Side-chain preferences of a nanobody against a Flavobacteriales cytochrome C

A surface that mixes polar and nonpolar groups poses an awkward problem: covering its hydrocarbon also strips water from its polar atoms, which then need new hydrogen-bond partners. The site studied here, on cytochrome C from Flavobacteriales, is of this kind, a largely helical face where asparagines and threonines lie among aliphatic side chains and a tyrosine. Nothing is measured in the laboratory; all structures are computed, and each effect is judged from the predicted interface.

Target sequence: MKFISIAFFLISCQNSDLSTTKKFIPNMYEESEMALFMRCIYEENSKMKKGIITGTPPNRFPSYFLNIFNSKLTNDKPYSENLITYSKVYIDNVRTLFDTVSPISLKTRYNNSINTCIACHTSECAGPIPSIKKLLIK

Starting nanobody: QVQLQESGGGLVQPGGSLRLSCAASGDVSSISFLGWYRQSPGKQRELVATILLEPPGLHVYSVKGRFTISRENAKNAWYLQMNSLKPEDTGVYYCHALLWDGTDSWGQGTQVTVSS

Computed backbone of the complex, before any changes:
């Protein structure tokens, strides 16, 4: 069995579907759906940050962000109240990035969405917080 | 830097009400989120309510409809109003502030005991 090329699919978050490779994968450490999703939104937020700084802001809500409500956690654990609440806050904040009549700067609205990530991770999984802080626009 | 101090905990009968206060000092204008969390005996800390303090306005997110978070701007104080209290609400209640730069602070906690 040759699975060498499968590992590269984890890098292509925008167009990847992990399920498209139904071949038997050796019993190696696999990330949960939520962990893959979190890496995908990290990469997308990094692109949004760069676009905002350089004057090419995002123009379309990334609909796959709604997978925050249905991505499976490690061992298929149920969502905590913290995760449910902050997922709603996050989606609300991301939607404001595409409001063309907002009186609030795009930088402020973007940073609110990133701070939502930090707020949730404070109670859930604090390890990523140093990396998430790098997404803030100074 | 922000320092937080909770107060207002105590013993209360089931069905009663309690108002917790969180007094903030330091760089208070930099607070992005302020939240109330609780830790019940033998359980992990859980979110009770949070408020986003940045424009376009105050966005309140409460986990339980019996609990309301609010702010008094003139005093740099935030409140958690807890109504219709139940024994399962017993625990240590913590105030948490997240600043715009991503740094955070916790208060020391205040004990709430709901017992008949």
């Amino acid at each position: 069995m040759k699975f060498i090329s499968i590992a590269f699919f984890l890098i292509s978050c925008q167009n990847s579907d992990l399920s498209t490779t139904k071949k038997f994968i050796p019993n190696m450490y696999e990330e949960s759906e939520m962990a893959l999703f979190m890496r995908c939104i990290y990469e997308e937020n990094s692109k949004m940050k760069k676009g905002i700084i350089t004057g090419t802001p995002p123009n379309r809500f990334p609909s796959y962000f709604l997978n925050i409500f249905n991505s499976k956690l490690t061992n298929d654990k149920p969502y905590s109240e913290n995760l449910i609440t902050y997922s709603k806050v996050y989606i609300d904040n991301v939607r404001t990035l595409f409001d063309t009549v907002s009186p609030i700067s795009l930088k402020t609205r973007y940073n609110n969405s990133i701070n939502t990530c930090i707020a949730c991770h404070t109670s859930e999984c604090a390890g990523p917080i140093p990396s998430i802080k790098k997404l803030l626009i100074k | 830097q922000v320092q937080l101090q909770e107060s207002g905990g105590g013993l209360v009968q089931p069905g009663g009400s309690l108002r917790l206060s969180c007094a903030a000092s330091g760089d208070v204008s930099s607070i992005s989120f302020l939240g109330w969390y609780r830790q019940s005996p033998g359980k992990q800390r859980e979110l009770v309510a949070t408020i986003l303090l940045e424009p376009p306005g105050l966005h309140v997110y409460s986990v339980k409809g019996r609990f309301t978070i609010s702010r008094e701007n003139a005093k740099n104080a935030w409140y958690l109003q807890m109504n219709s209290l139940k024994p399962e609400d017993t625990g240590v209640y913590y105030c948490h502030a997240l600043l715009w730069d991503g740094t955070d602070s916790w208060g020391q906690g205040t004990q709430v005991t709901v017992s008949s």

Residues are numbered sequentially along each chain, without an antibody numbering scheme. Each mutant is built on, and compared with, the best design so far, called the template.

(1) F33→S replaces a CDR1 ring that lies against target Y86, V89, N115 and T116. The mutant complex is predicted to hold together far less tightly than the template, and no reliable binding geometry emerges. Serine is probably too small to cover this partly nonpolar patch.

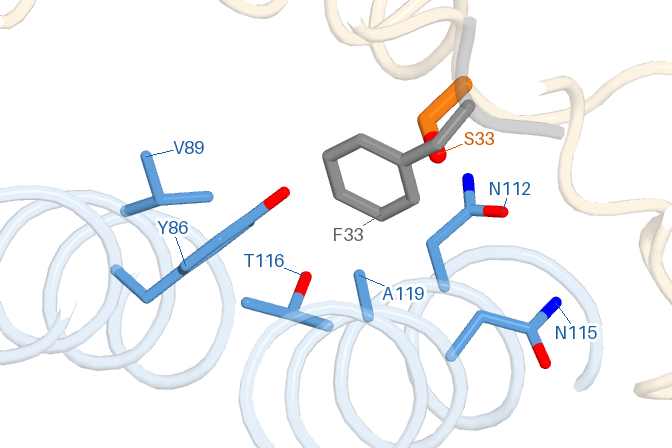
F33→S near target Y86, V89, N115 and T116, with the old side chain gray, the new one orange and target residues blue. The close-ups each come from a single predicted structure, whose polar contacts are dashed; a bond that most other predictions lack is treated as absent in the text.

(2) L52→I in CDR2 is paired with G102→E in CDR3. The leucine grazes target N93 and N112, and the glycine grazes target N115, I118, K133 and L136. Introducing the pair sharply lowers predicted affinity and leaves the pose uncertain. Either the altered branching or a bulky carboxylate near nonpolar residues could be responsible.

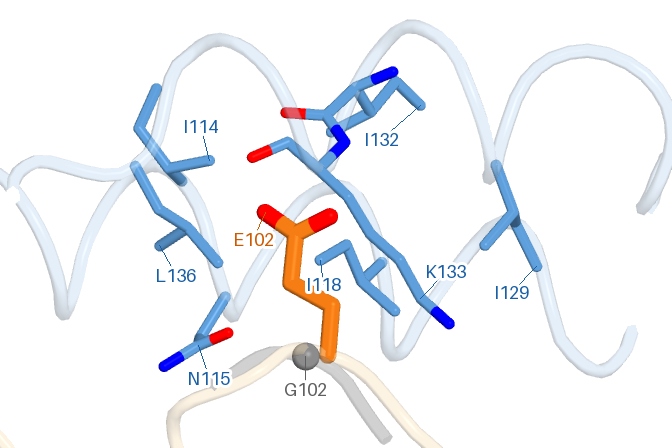
G102→E, superposed on the template's pose, near target N115, I118, K133 and L136.

(3) T103→I alters a CDR3 residue in marginal contact with target K133. Relative to the template, the modelled association weakens, and the nanobody cannot be placed with confidence. So faint an original contact does little to explain the loss.

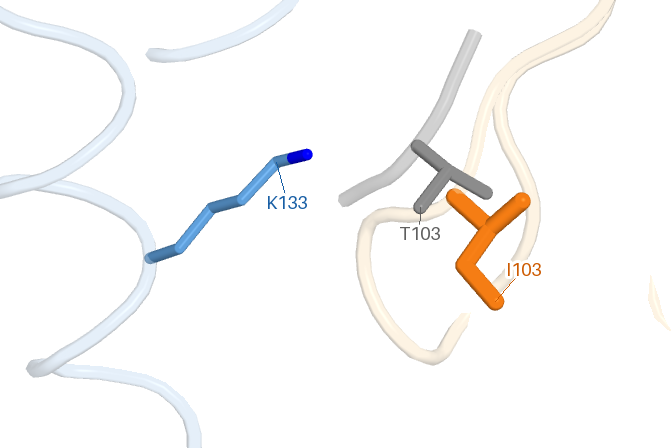
T103→I beside target K133.

(4) H96→L removes a CDR3 imidazole resting on target T122. The complex is expected to be much less tight, and has no dependable pose. Leucine lacks the flat shape and polarity of histidine, either of which may matter beside a threonine.

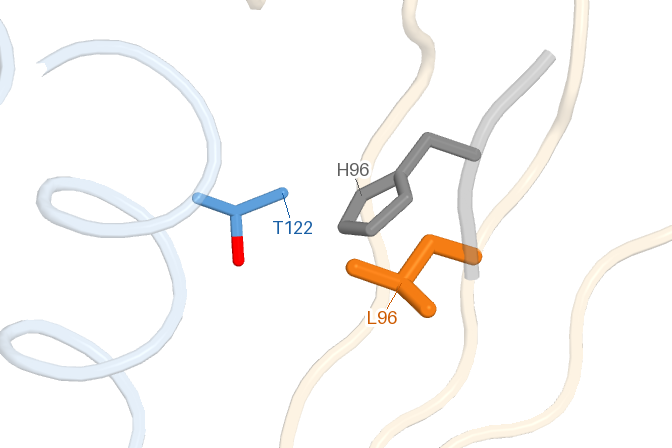
H96→L beside target T122.

(5) S32→N lengthens a CDR1 side chain that only just reaches target N112 and N115. Introducing it greatly raises predicted affinity, and the mutant becomes the template. The new amide hydrogen-bonds to both asparagines, while binder W100 gains contact with target N111 and binder E54 gains a backbone hydrogen bond with target N112. An amide both donates and accepts, so it plausibly complements the target's own amides at a distance serine spans poorly. The gain comes even though binder E46 approaches the like-charged target E81.

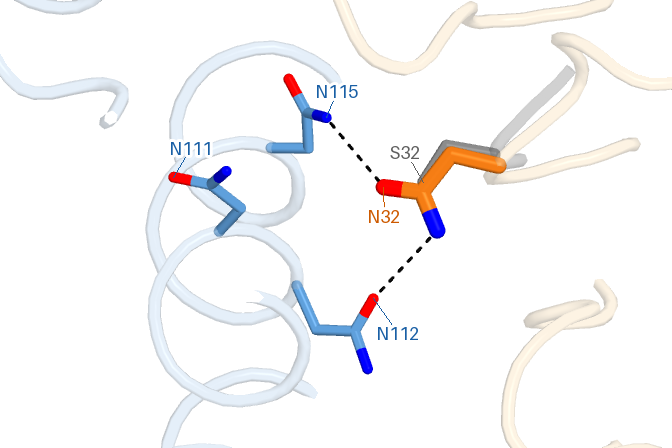
S32→N among target N111, N112 and N115.

(6) P56→G changes a CDR2 proline that has no persistent target contact in this template. The computed association strengthens, and the substitution is kept. Glycine makes no steady contact either, but binder E54 takes over from P55 against target I104, losing its backbone bond with target N112, and binder E46 leaves target E81. A more flexible loop may let the nanobody settle more comfortably.

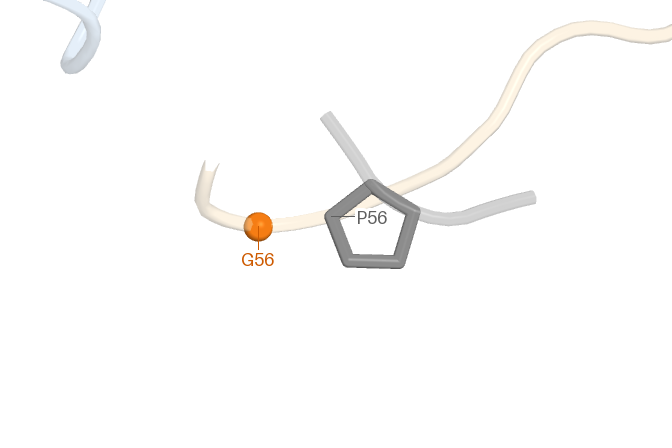
P56→G, with the old binder superposed on the new pose and no target residue close enough to draw.

(7) L52→D and E54→L rearrange the charge of CDR2. L52 leans on target N112, while E54 touches target I104 and hydrogen-bonds to N112. The complex is predicted to be tighter, and both substitutions are carried forward. D52 hydrogen-bonds to target N93 and N112, and L54 lies along target I104, R109 and N112. The exchange seems to put a carboxylate beside amide donors and hydrocarbon beside an isoleucine, although neither substitution can be credited alone.

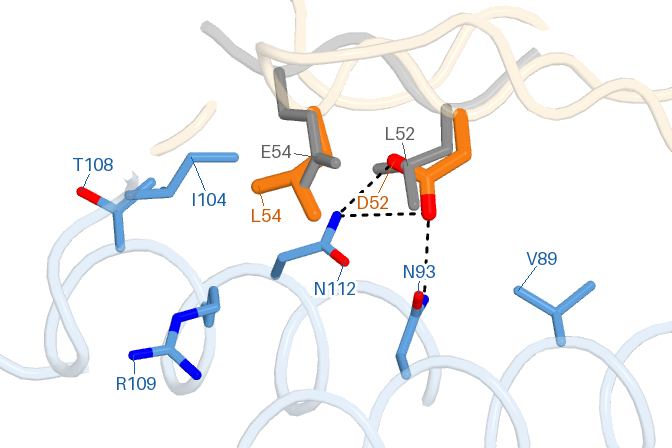
L52→D and E54→L near target N93, I104, R109 and N112.

(8) N32→P removes the amide that, in this template, hydrogen-bonds to target N115. Introducing proline severely lowers predicted affinity, and no credible pose remains. Its side chain cannot hydrogen-bond, and its ring may also distort CDR1.

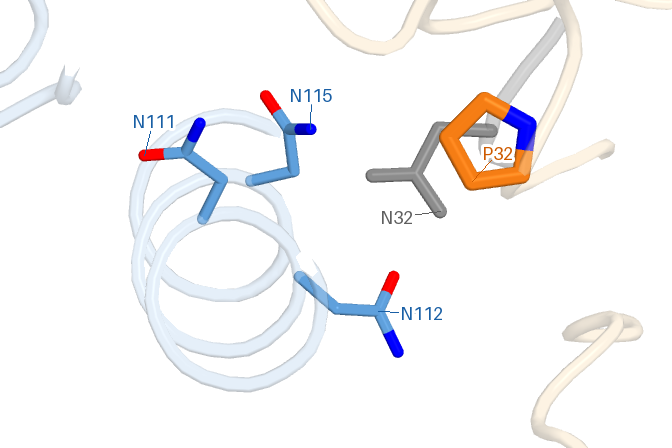
N32→P near target N111, N112 and N115.

(9) P55→L replaces a CDR2 proline that brushes target I104. Relative to the template, the modelled association is weaker. L55 meets target N93 and binder L54 reaches target T108, but the framework loses its hold: Y61 leaves target V89 and D92, and V63 leaves target E81. Proline may maintain a loop shape compatible with those framework contacts.

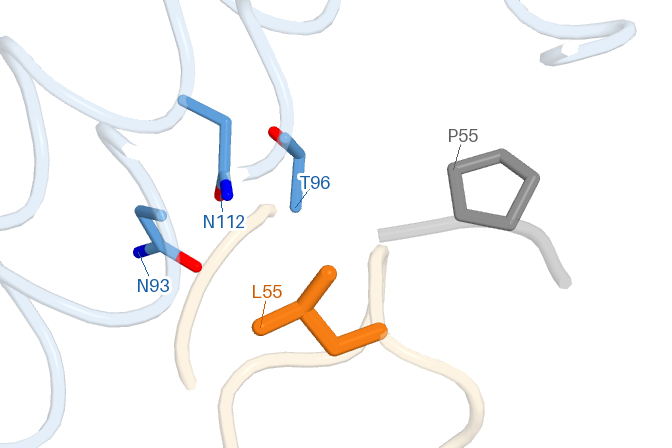
P55→L, with the old binder superposed on the new pose, near target N93, T96 and N112.

(10) L54→R puts a positive charge where leucine covers target I104, R109 and N112. The complex is predicted to be far less tight, with no well-defined arrangement. Repulsion from target R109 is a likely cause, since glutamate and leucine both allow a defined pose.

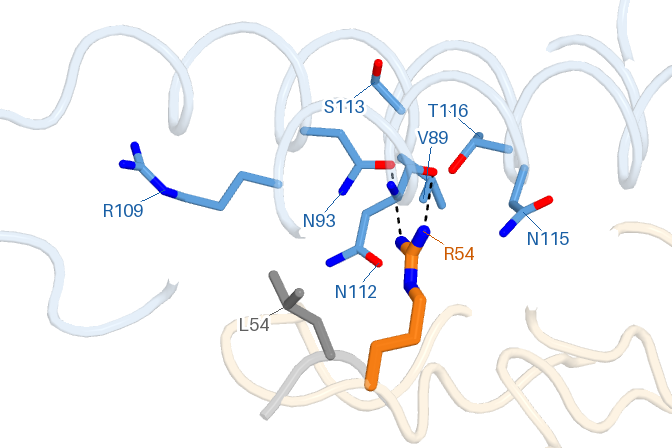
L54→R near target N93, R109 and N112.

(11) N32→T trades the amide bonded to target N115 for a shorter, branched alcohol. Introducing it lowers predicted affinity. T32 hydrogen-bonds to target N112 but merely touches N115; binder F33 gains contact with N112, while binder W100 loses target N111 and N112. Like the original serine, threonine appears to lack the reach to bond with N115.

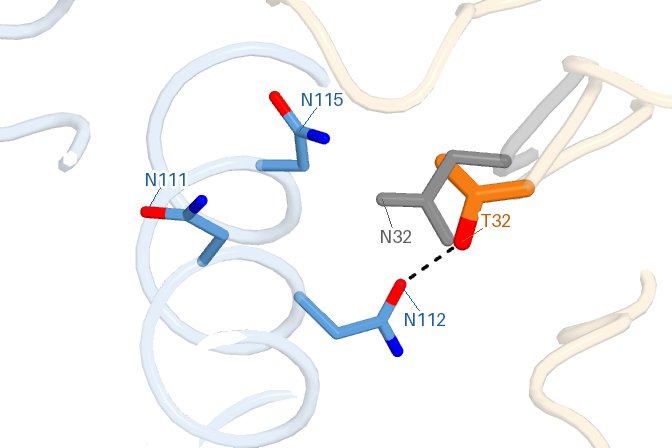
N32→T near target N111, N112 and N115.

(12) N32→E and D52→Y replace the hydrogen-bond partners of target N115 and of target N93 and N112, respectively. Relative to the template, the computed association is greatly weakened and the pose is unresolved. Both replacements are larger and may crowd the asparagines, but their effects cannot be separated.

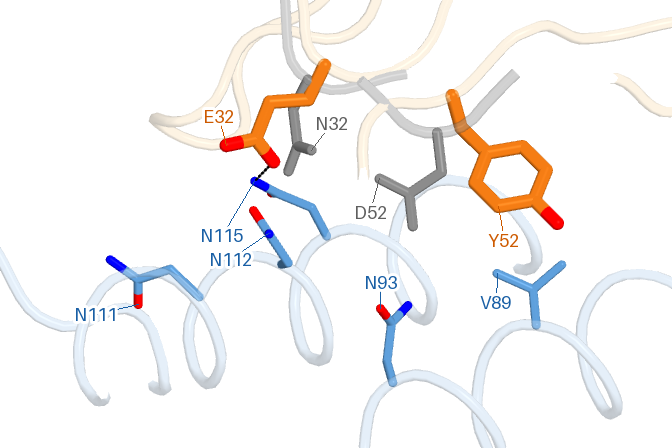
N32→E and D52→Y near target N93, N112 and N115.

(13) D104→F changes a CDR3 aspartate that skims target T122. The complex is predicted to be about as tight as the template, which is retained. The ring finds target I129, but this peripheral nonpolar contact apparently brings no net benefit.

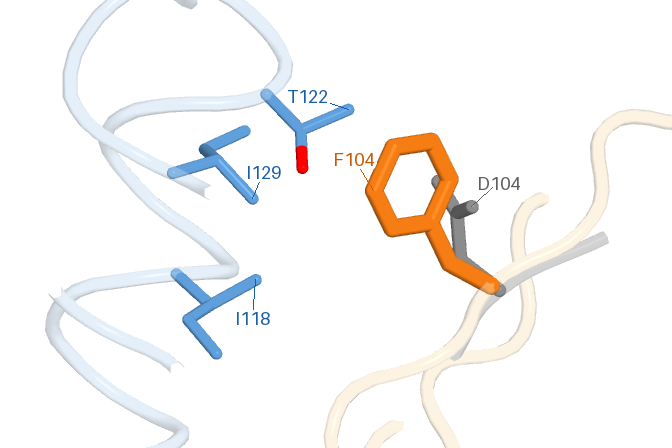
D104→F near target I118, T122 and I129.

(14) F33→L substitutes an aliphatic side chain for the ring now against target V89, N115 and T116. Introducing it reduces predicted affinity. L33 keeps only N115, and the damage spreads: binder Y37 loses target S123, binder T50 loses target Y86, and binder D52 loses its bond to target N93. Together with the serine mutant, this suggests that the position needs the breadth of a ring as well as hydrophobicity.

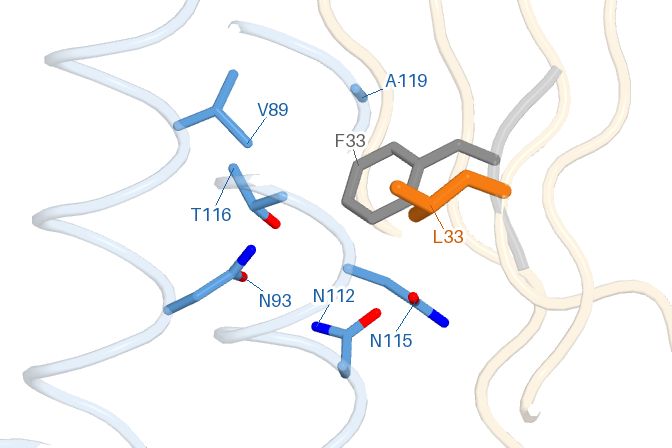
F33→L near target V89, N115 and T116.

(15) T50→M and L54→A both fall in CDR2, where T50 contacts target Y86 and L54 spans target I104, R109 and N112. The modelled association is essentially unaltered, and the template stands. M50 only grazes target Y86 and V89, A54 retains target N112, and binder F33 loses V89. Binder P55 moves against target I104 and T108, perhaps compensating for the missing leucine.

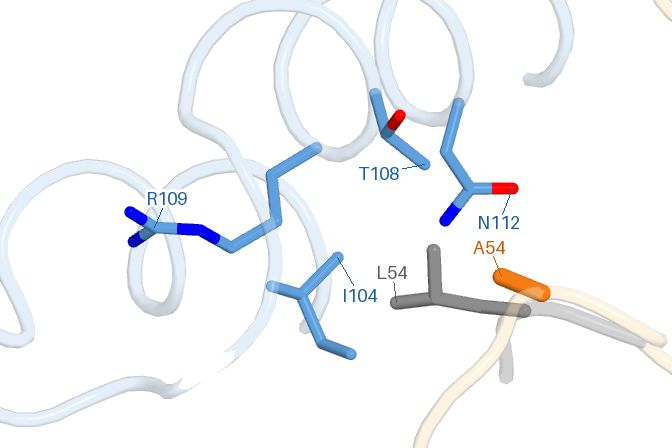
L54→A near target I104, T108, R109 and N112.

(16) D52→L restores the original leucine in place of the aspartate bonded to target N93 and N112, while D104→Q alters the residue at the fringe of target T122. The complex is predicted to be less tight. L52 hardly reaches the asparagines, binder W100 loses its backbone bond with target N115, and binder F33 leaves target V89. In return, Q104 hydrogen-bonds to T122, binder P55 meets target T108, and binder K64 forms a salt bridge with target E81. The lost central bonds probably outweigh these outlying gains, though the pairing prevents a firm attribution.

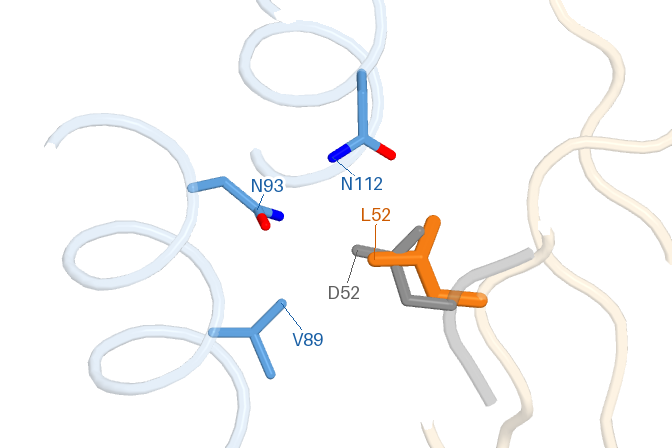
D52→L near target V89, N93 and N112.

(17) H96→L recurs on the present template, where the histidine has only a glancing contact with target T122. Introducing it again lowers predicted affinity steeply and leaves no trustworthy pose. The contacts do not account for this; histidine may instead support the conformation of CDR3.

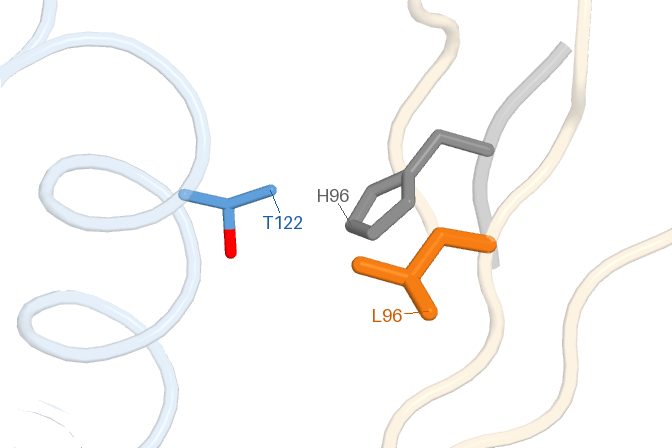
H96→L near target T122.

(18) N32→I exchanges the amide bonded to target N115 for a hydrocarbon of similar size. Relative to the template, the computed association is much weaker. I32 touches N115 without bonding, and the nanobody shifts: its F33 leaves N115 for target Y86 and A119, and its Y37 gives up target Y86 and S123 to bond with target N82. Bulk alone seems unable to replace the amide.

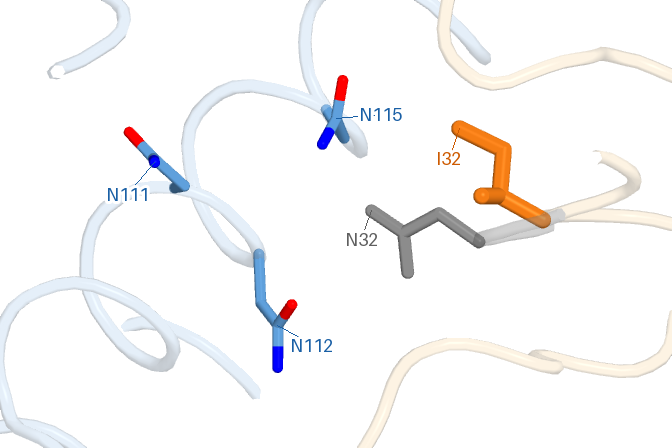
N32→I near target N111, N112 and N115.

The best design overall is mutant 7, which carries S32→N, L52→D, E54→L and P56→G. Its interface is confidently modelled, and it is predicted to bind far more strongly than the starting nanobody.

Final sequence: QVQLQESGGGLVQPGGSLRLSCAASGDVSSINFLGWYRQSPGKQRELVATIDLLPGGLHVYSVKGRFTISRENAKNAWYLQMNSLKPEDTGVYYCHALLWDGTDSWGQGTQVTVSS

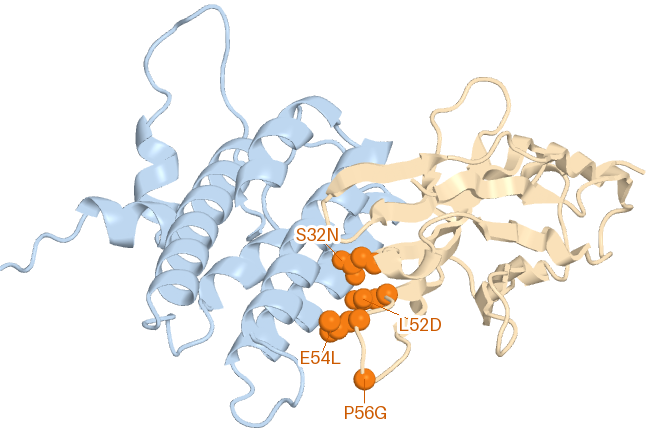
The final complex, with the target pale blue, the binder pale orange and side chains that differ from the start as orange spheres.

The predictions favor a binder that meets the target's asparagines with compact hydrogen-bonding groups. The clearest case is asparagine at binder position 32, facing target N115, which also bonds with the backbone at binder L99 and W100. Aspartate at 52, facing target N93 and N112, is favored too, although it is only tested in combination. Between these polar contacts, position 33 calls for an aromatic ring over target V89, N115 and T116. In CDR2, the models prefer proline at 55 and glycine at 56, with leucine at 54 toward target I104, though alanine is tolerated there alongside M50. Binder H96 and T103 are best retained despite their faint contacts.

The remaining interface rests on residues never varied here: binder Y37 and L47 at target Y86, Y61 at target V89 and D92, V63 at target E81, L98 at target I118 and A119, and W106 at target T122. The predictions argue against a positive charge at 54 near target R109, a smaller side chain at 33, and proline, hydrocarbon or a short alcohol at 32. They show no clear reward for extra peripheral contacts, particularly when bonds to the central asparagines are given up in exchange.